How does an antibody grip a surface that mixes oily side chains with charged ones? The site on large ribosomal subunit protein uL22, from the Terrabacteria group, poses this problem: its helices and loops present leucines, which shun water, beside lysines and acidic residues, which need water or a polar partner. The structures and changes in binding described here are all computed, and none has been checked by experiment.

The target sequence is: MEAKAVTKYIGISATKMRYVVELVKDKKVEDAVNLLSLTPKYAAVYVKKAIQSAAANASNNLKIKEDDLFISKIYVTQGPTQKRFRPRARGRADRERKRSSHLFVWVSDGKTEEVKKIGSKSKS

The starting antibody Fv is: VH: EVQLQQSGPELVKPGASVKMSCKASGYDFKYGWMHWVKQKPGQGLEWIGFIVPQLKIIKYNEKFKGKATLTSDKSSSTAYMELSSLTSKDSAVYYCARFPNPLDPQSYWGQGTTLTVSS VL: DVLMTQTPLSLPVSLGDQASISCRSSQSLDDDDDEILLEWYLQKPGQSPKLLIYKVSNRASGVPDRFSGSGSGTDFTLKISRVEAEDLGVYYCFQELFFPYTFGGGTKLEIK

Co-folded model of the target and the binder:
Amino acid sequence: MEAKAVTKYIGISATKMRYVVELVKDKKVEDAVNLLSLTPKYAAVYVKKAIQSAAANASNNLKIKEDDLFISKIYVTQGPTQKRFRPRARGRADRERKRSSHLFVWVSDGKTEEVKKIGSKSKS
Amino acid sequence: EVQLQQSGPELVKPGASVKMSCKASGYDFKYGWMHWVKQKPGQGLEWIGFIVPQLKIIKYNEKFKGKATLTSDKSSSTAYMELSSLTSKDSAVYYCARFPNPLDPQSYWGQGTTLTVSS
Amino acid sequence: DVLMTQTPLSLPVSLGDQASISCRSSQSLDDDDDEILLEWYLQKPGQSPKLLIYKVSNRASGVPDRFSGSGSGTDFTLKISRVEAEDLGVYYCFQELFFPYTFGGGTKLEIK
Repeated sequence: MEAKAVTKYIGISATKMRYVVELVKDKKVEDAVNLLSLTPKYAAVYVKKAIQSAAANASNNLKIKEDDLFISKIYVTQGPTQKRFRPRARGRADRERKRSSHLFVWVSDGKTEEVKKIGSKSKS
Repeated sequence: EVQLQQSGPELVKPGASVKMSCKASGYDFKYGWMHWVKQKPGQGLEWIGFIVPQLKIIKYNEKFKGKATLTSDKSSSTAYMELSSLTSKDSAVYYCARFPNPLDPQSYWGQGTTLTVSS
Repeated sequence: DVLMTQTPLSLPVSLGDQASISCRSSQSLDDDDDEILLEWYLQKPGQSPKLLIYKVSNRASGVPDRFSGSGSGTDFTLKISRVEAEDLGVYYCFQELFFPYTFGGGTKLEIK
């Protein structure tokens, strides 16, 4: 059984987010959260929060213990890019691009749905 | 307090292997990033790689793939680095180190292990 | 690999002088986020490296106020406002953003 969390419009580029995402793919939720707390990348804050949100959804909605969860799917897509002006000393560029990303996380207990339940898909 | 205690100096012959250790205390070893750094005499510092014990995450500088092998033992809070097929170019001081992280913005280095490869 | 170029390679000073050490990266470390993982280390003879500055400008615990770091993009600077004898040794910059992590070649601060 799976639960997910989606976080859109994160003010970090998809490339930077993917560096952190690759550390935690297919790992237990407990291990991932502990690693990300020690990861010196700003993106780790967002990835950790999203994993914890997915785990809370699994716990609250599906009654799955957090100890039984692993990250079954996680990926990042590009969000909108904004052009901004910031005052900078020494005449550095007054135009900047602010990239964003969207983060998608699924957690699972590794158990498949039973396929032998009758009537689960058949309705009037 | 974080402490990193490295194994003593090694004198070895070319073609041999050596395995040096770094015993850690004062932090949660199994989730900590443990880095290794090489310094040849009178030269600068070169990052070798890191290991995260619990997740078995290991990353190598490409220059050291095939030369260095990083392992760990969680029960003894000890990280290991094995260097294989030794040549005189491997003679150096090797450090284990922790770099700044969100929970502790300090850096901690072992005392270094001196490796001498001579015929 | 990100090449970290330090200048000068050797910096002879008199005690009490101001010192300035430059570190230039072969690509920008400032990729539109506020977090630049650039550090400065001092290695005194016979000792392990010791952290002075993390995240460009933050002094590590116990580091005197005479040390300051600055920079962005590809250009970073460590300044020592009044050099003391305990400041002598080799200074390294270090980037922890792109694999492989790389140190600068070092700057030896020494007495004239």

Residues are numbered sequentially along each chain, not by an antibody convention.

How would heavy-chain Leu55Ile, light-chain Leu37Phe and light-chain Phe98Gln together change the interaction? They are predicted to weaken it greatly. Ile55 keeps the leucine's contacts, and position 98 has no lasting partner before or after. Phe37 trades target Lys41 for Pro40, while light-chain Asp33 loses its salt bridge to target Lys16. No single mutation can be blamed, and the starting design remains the current lead.

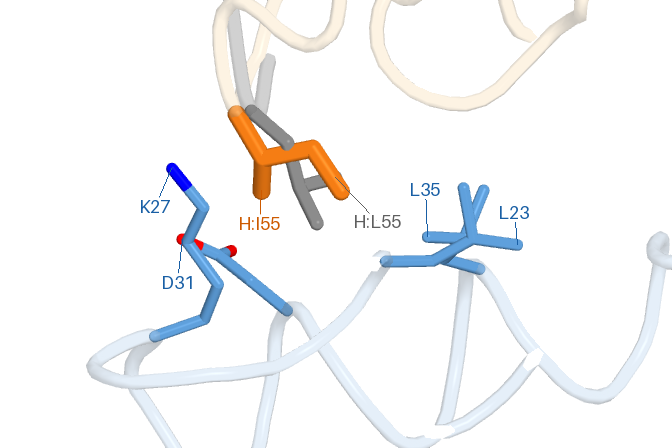
Heavy-chain Leu55Ile with target Leu23, Lys27, Asp31 and Leu35; the old side chain is gray, the new one orange and the target residues blue. Here and below, any dashes link polar atoms that lie close in one sampled model; the text follows the consensus of the predictions, so the two can differ.

Relative to the current lead, would light-chain Tyr101Trp be expected to raise or lower binding? Lower it, most likely. This CDR-L3 tyrosine only grazes target Lys41, and the larger tryptophan finds no steady partner. So faint a contact does not explain the loss.

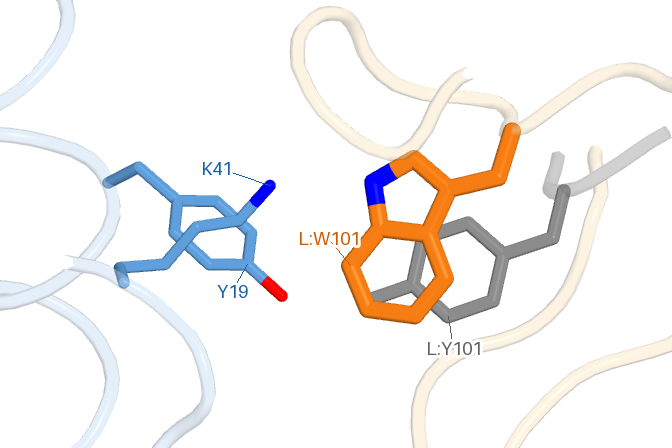
Light-chain Tyr101Trp with target Tyr19 and Lys41.

Does heavy-chain Tyr31Gln reduce predicted affinity? Yes, sharply. In CDR-H1, the tyrosine hydrogen-bonds to target Asp31 and rests against both Asp31 and Asn34. Glutamine touches and hydrogen-bonds to Asn34 but lets go of Asp31. The broad ring and its hydroxyl seem to span this stretch of helix as a flexible amide cannot.

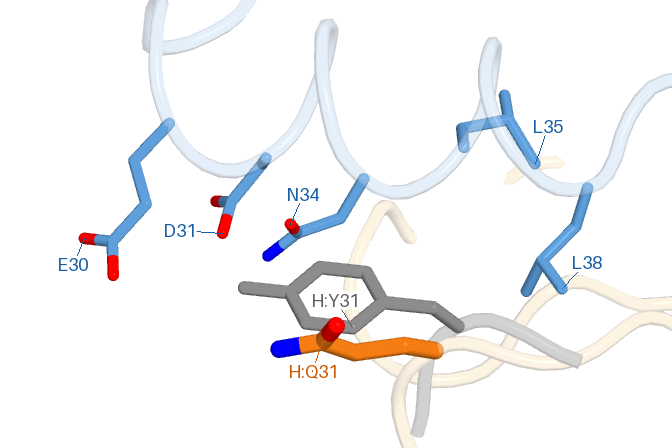
Heavy-chain Tyr31Gln with target Asp31, Asn34 and their neighbors.

Will light-chain Tyr101Arg let the antibody engage the target more strongly? No, about as strongly, the model suggests. Arginine also gives up the brush with target Lys41 and gains nothing, so that contact appears dispensable. The current lead stays.

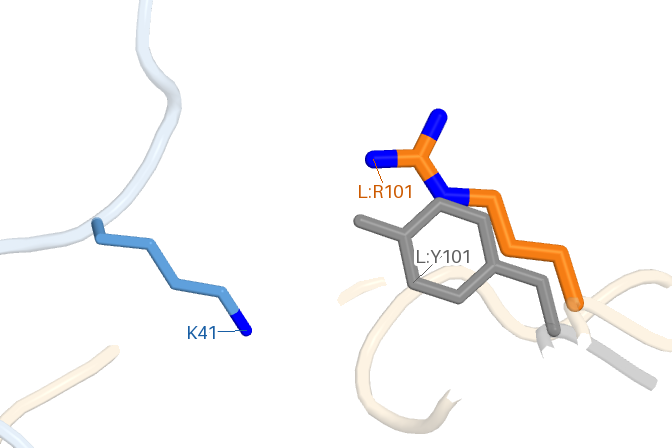
Light-chain Tyr101Arg with target Lys41.

Should light-chain Glu96Asp be considered a gain-of-binding variant? No, it is predicted to lose binding. The backbone hydrogen bond to target Lys41 survives, but light-chain Asp33 switches from target Lys16 to Lys98, and heavy-chain Ile57 leaves target Leu23. Shortening this CDR-L3 acid may shift how the whole antibody sits.

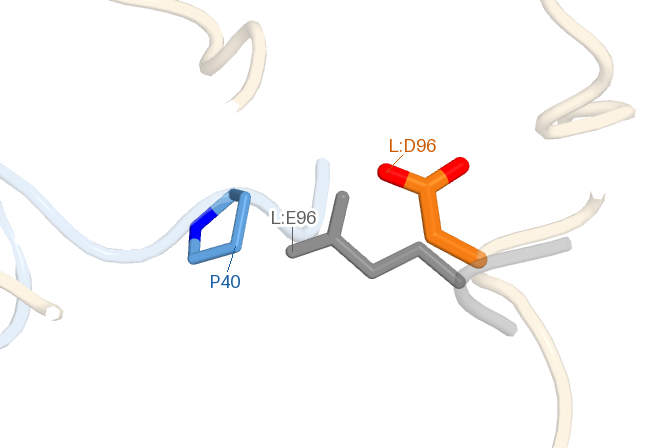
Light-chain Glu96Asp with target Pro40.

How would heavy-chain Gly32Asn, heavy-chain Leu103Tyr and light-chain Tyr101Leu together alter binding? They likely wouldn't. Asn32, like glycine, only skims target Leu38; Tyr103 leans on it as leucine did; and Leu101 has no stable contact. Elsewhere, heavy-chain Tyr31 gains a hydrogen bond to target Asn34 and light-chain Asp32 reaches target Ile12 and Ser13, while light-chain Asp33 loses its bridge to target Lys16. These changes may offset one another, and the candidate is set aside.

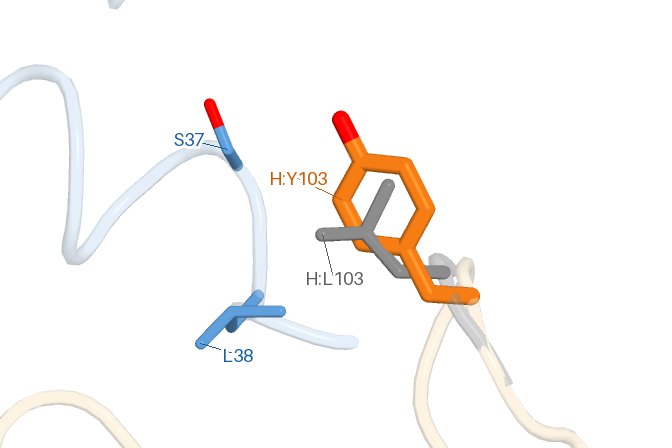
Heavy-chain Leu103Tyr with target Ser37 and Leu38.

Would heavy-chain Tyr31Phe, heavy-chain Pro102Asp and light-chain Asp30Glu be expected to raise or lower binding? Lower it, most likely by a wide margin. The complex cannot be modelled reliably, so the new contacts are unknown. Phenylalanine lacks the hydroxyl suited to target Asp31, and aspartate puts a charge where proline met target Leu38, Thr39 and Pro40. Either could be costly, but neither is isolated from the other or from the change at light-chain Asp30, which had no regular partner.

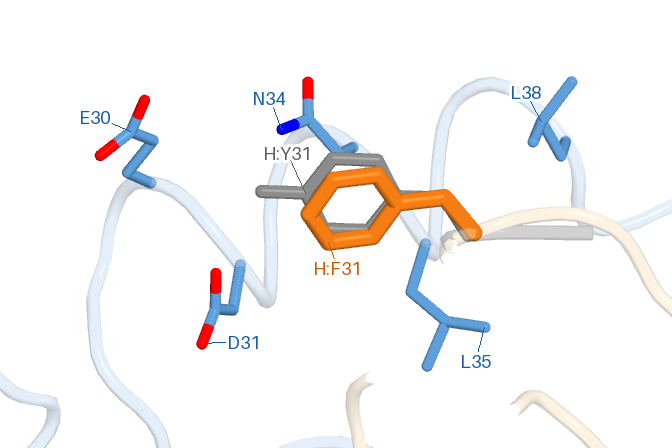
Heavy-chain Tyr31Phe with target Asp31, Asn34 and Leu38.

Does heavy-chain Leu55Gly reduce the computed affinity? Yes, it does. This CDR-H2 position keeps its backbone hydrogen bond to target Lys27 but no longer fills the space against Lys27, Asp31 and Leu35. Heavy-chain Ile57 moves from target Leu23 to Leu35. The leucine's nonpolar bulk apparently supplies something the hydrogen bond alone cannot.

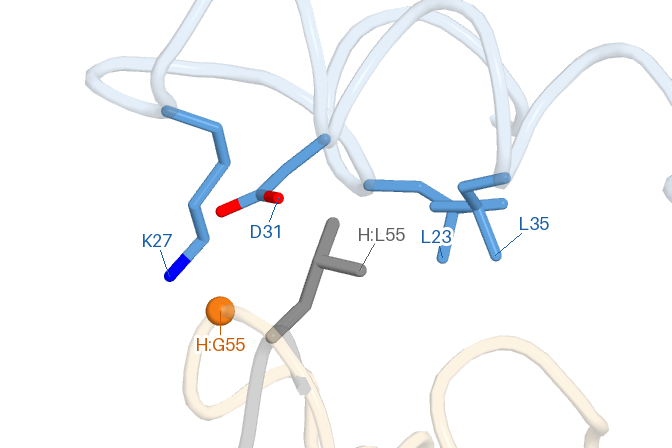
Heavy-chain Leu55Gly with target Leu23, Lys27, Asp31 and Leu35.

Will light-chain Asp32Gln tighten the hold on the target? No, predicted binding is about the same. The CDR-L1 aspartate's salt bridge to target Arg99 gives way to glancing contacts with Ser13, Lys16 and Lys98, and light-chain Asp33 again parts from target Lys16. These charge pairs may be worth little because water competes for them.

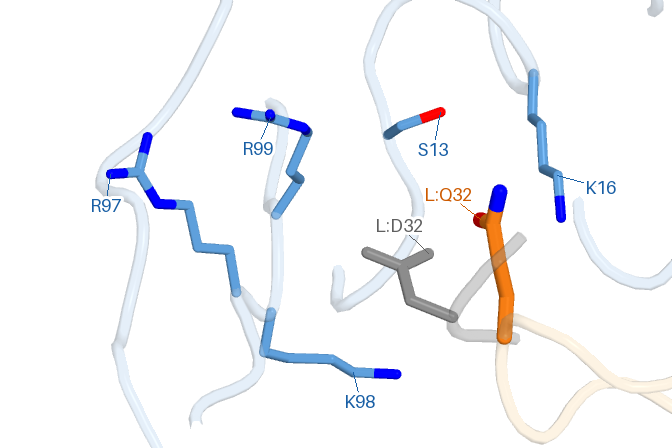
Light-chain Asp32Gln with target Ser13, Lys16, Lys98 and Arg99.

Should heavy-chain Pro102Gly count as a gain-of-binding variant? No, it loses binding in the model. The CDR-H3 proline nestles against target Leu38, Thr39 and Pro40, whereas glycine merely brushes Ser37, Leu38 and Pro40. Removing the ring probably costs both nonpolar contact and loop stiffness, which a new hydrogen bond from heavy-chain Tyr31 to target Asn34 does not repay.

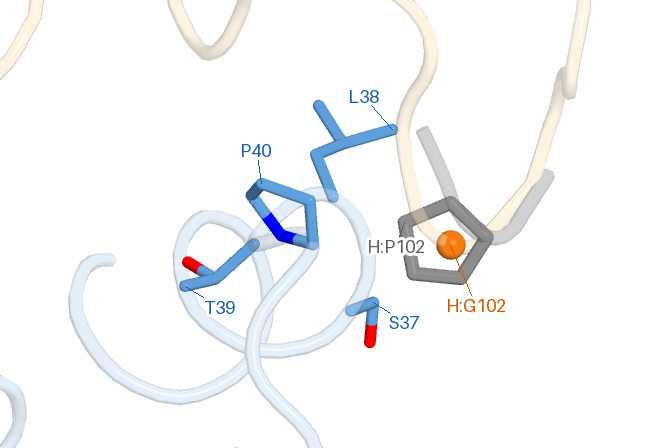
Heavy-chain Pro102Gly with target Ser37, Leu38, Thr39 and Pro40.

How would heavy-chain Gly32Tyr change the interaction? It is predicted to strengthen it. Glycine hardly reaches target Leu38, but tyrosine lies against it. The ring plausibly shields the leucine from water, something the smaller, polar asparagine was poorly equipped to do. This candidate becomes the current lead.

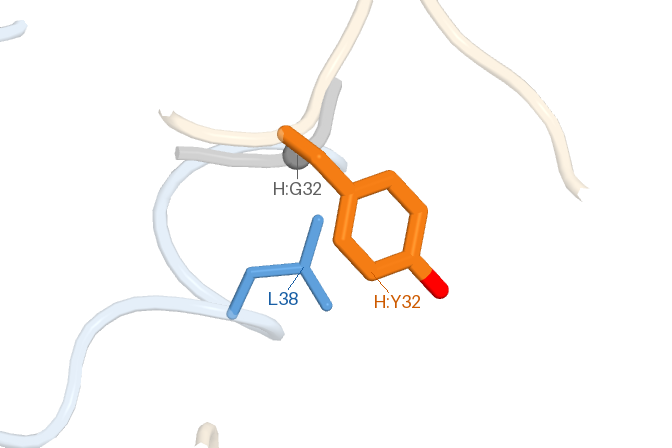
Heavy-chain Gly32Tyr with target Leu38.

Relative to that lead, would heavy-chain Gln54Glu, light-chain Phe98Asp and light-chain Pro100Leu be expected to raise or lower binding? Raise it, most likely. In CDR-L3, where Phe98 had no steady partner, Asp98 forms a salt bridge with target Lys16 and contacts Tyr19. Leu100 stays clear of the target, as proline did, but neighboring light-chain Phe99 now settles onto target Val20 and Leu23. Glu54, however, gives up a hydrogen bond to target Asp31 and places a like charge beside it. The light-chain gains may outweigh that repulsion, though no mutation is tested alone. All three pass into the current lead.

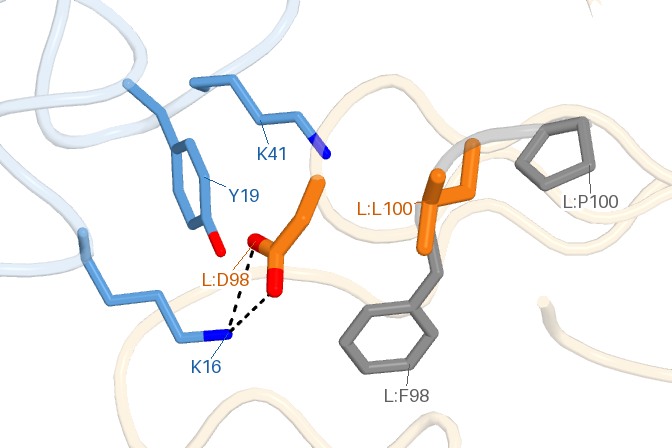
Light-chain Phe98Asp and Pro100Leu with target Lys16, Tyr19 and Lys41, the old binder being laid onto the new pose.

Does heavy-chain Trp33Tyr reduce predicted affinity? No, it raises it. Tryptophan touches target Leu23, Leu35 and Thr39. Tyrosine gives up Leu23, keeps the others and adds a hydrogen bond to Thr39. A ring tipped with a hydroxyl seems well matched to a leucine beside a threonine. The mutation is carried forward.

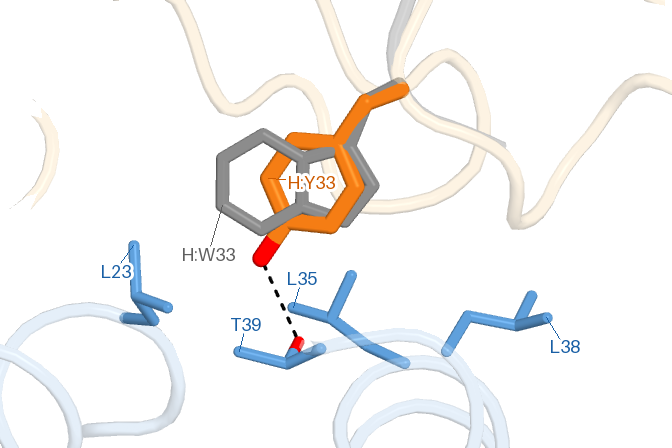
Heavy-chain Trp33Tyr with target Leu23, Leu35 and Thr39.

Will heavy-chain Leu103His let the antibody engage more strongly? No, about as strongly, by prediction. Histidine rests on target Leu38 just as leucine does, suggesting that this position accepts a more polar side chain. The current lead keeps leucine.

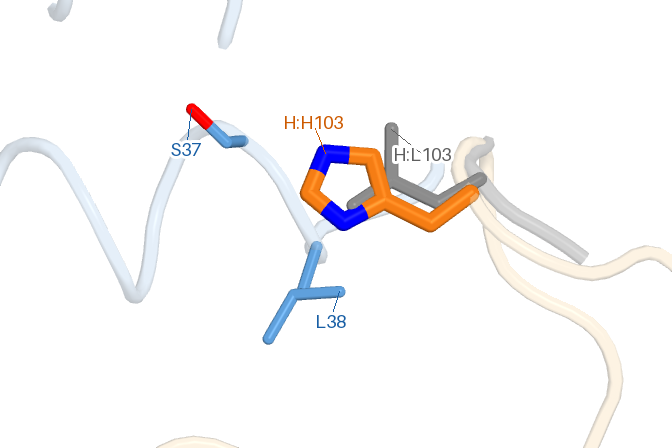
Heavy-chain Leu103His with target Ser37 and Leu38.

Should heavy-chain Pro102Tyr, heavy-chain Leu103Tyr and light-chain Leu37Phe together be considered a gain-of-binding variant? No, they are predicted to lose a great deal of binding. Tyr102 keeps target Thr39 and Pro40 but loses Leu38, and Tyr103 moves from Leu38 to Ser37. Phe37 holds target Pro40 but drops Lys41. The added rings may crowd this surface. Tyr103 appeared earlier in a neutral candidate, so suspicion falls more on the other mutations or on the combination.

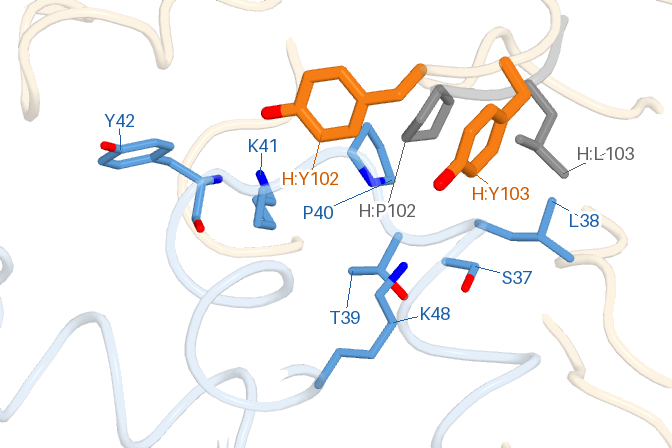
Heavy-chain Pro102Tyr and Leu103Tyr with target Ser37, Leu38, Thr39 and Pro40.

How would heavy-chain Tyr33Val change the interaction? It would weaken it severely, according to the model. Valine loses the contact with target Leu35 and Thr39, hydrogen bond included. Light-chain Leu37 also leaves target Lys41, and light-chain Glu96 exchanges a backbone hydrogen bond to that lysine for a salt bridge. Valine is probably too short to reach what both aromatic residues touch.

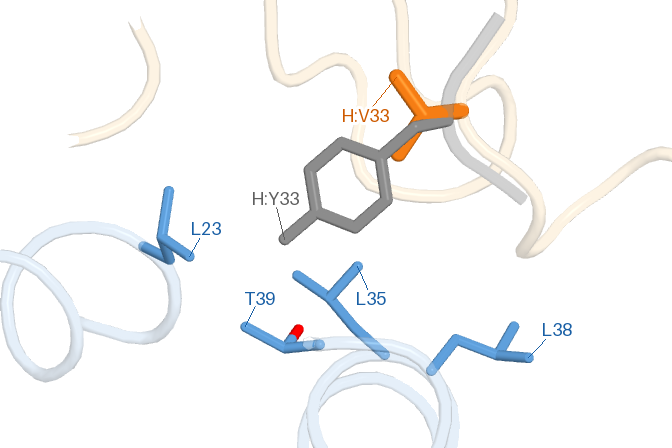
Heavy-chain Tyr33Val with target Leu35 and Thr39.

The best design overall carries heavy-chain Gly32Tyr, Trp33Tyr and Gln54Glu with light-chain Phe98Asp and Pro100Leu. Its modelled interface is confident, and it is predicted to bind far better than the starting antibody.

Its sequence is: VH: EVQLQQSGPELVKPGASVKMSCKASGYDFKYYYMHWVKQKPGQGLEWIGFIVPELKIIKYNEKFKGKATLTSDKSSSTAYMELSSLTSKDSAVYYCARFPNPLDPQSYWGQGTTLTVSS VL: DVLMTQTPLSLPVSLGDQASISCRSSQSLDDDDDEILLEWYLQKPGQSPKLLIYKVSNRASGVPDRFSGSGSGTDFTLKISRVEAEDLGVYYCFQELDFLYTFGGGTKLEIK

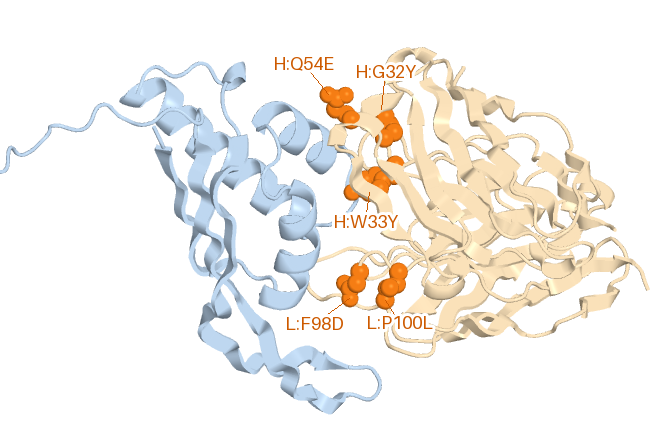
The whole final complex, with the target pale blue, the binder pale orange and side chains that differ from the start as orange spheres.

What, then, does this target want? The predictions favor close coverage of the helical patch around target Leu35 and Leu38, with hydrogen bonds at its edges. On the heavy chain, that means tyrosine at 31 for target Asp31 and Asn34, at 32 for Leu38, and at 33 for Leu35 and Thr39. They also favor nonpolar bulk at heavy-chain 55 and a compact proline at 102, while 103 is more forgiving. On the light chain they favor glutamate at 96 and, more tentatively, leucine at 37 against target Lys41, an acid at 98 facing target Lys16, and Phe99 against target Val20 and Leu23. The salt bridge from light-chain Asp32 looks expendable, and heavy-chain Glu54 has no demonstrated merit of its own. The predictions discourage shrinking heavy-chain 31, 33, 55 or 102, tryptophan at light-chain 101, and crowding several new rings around target Leu38 and Pro40.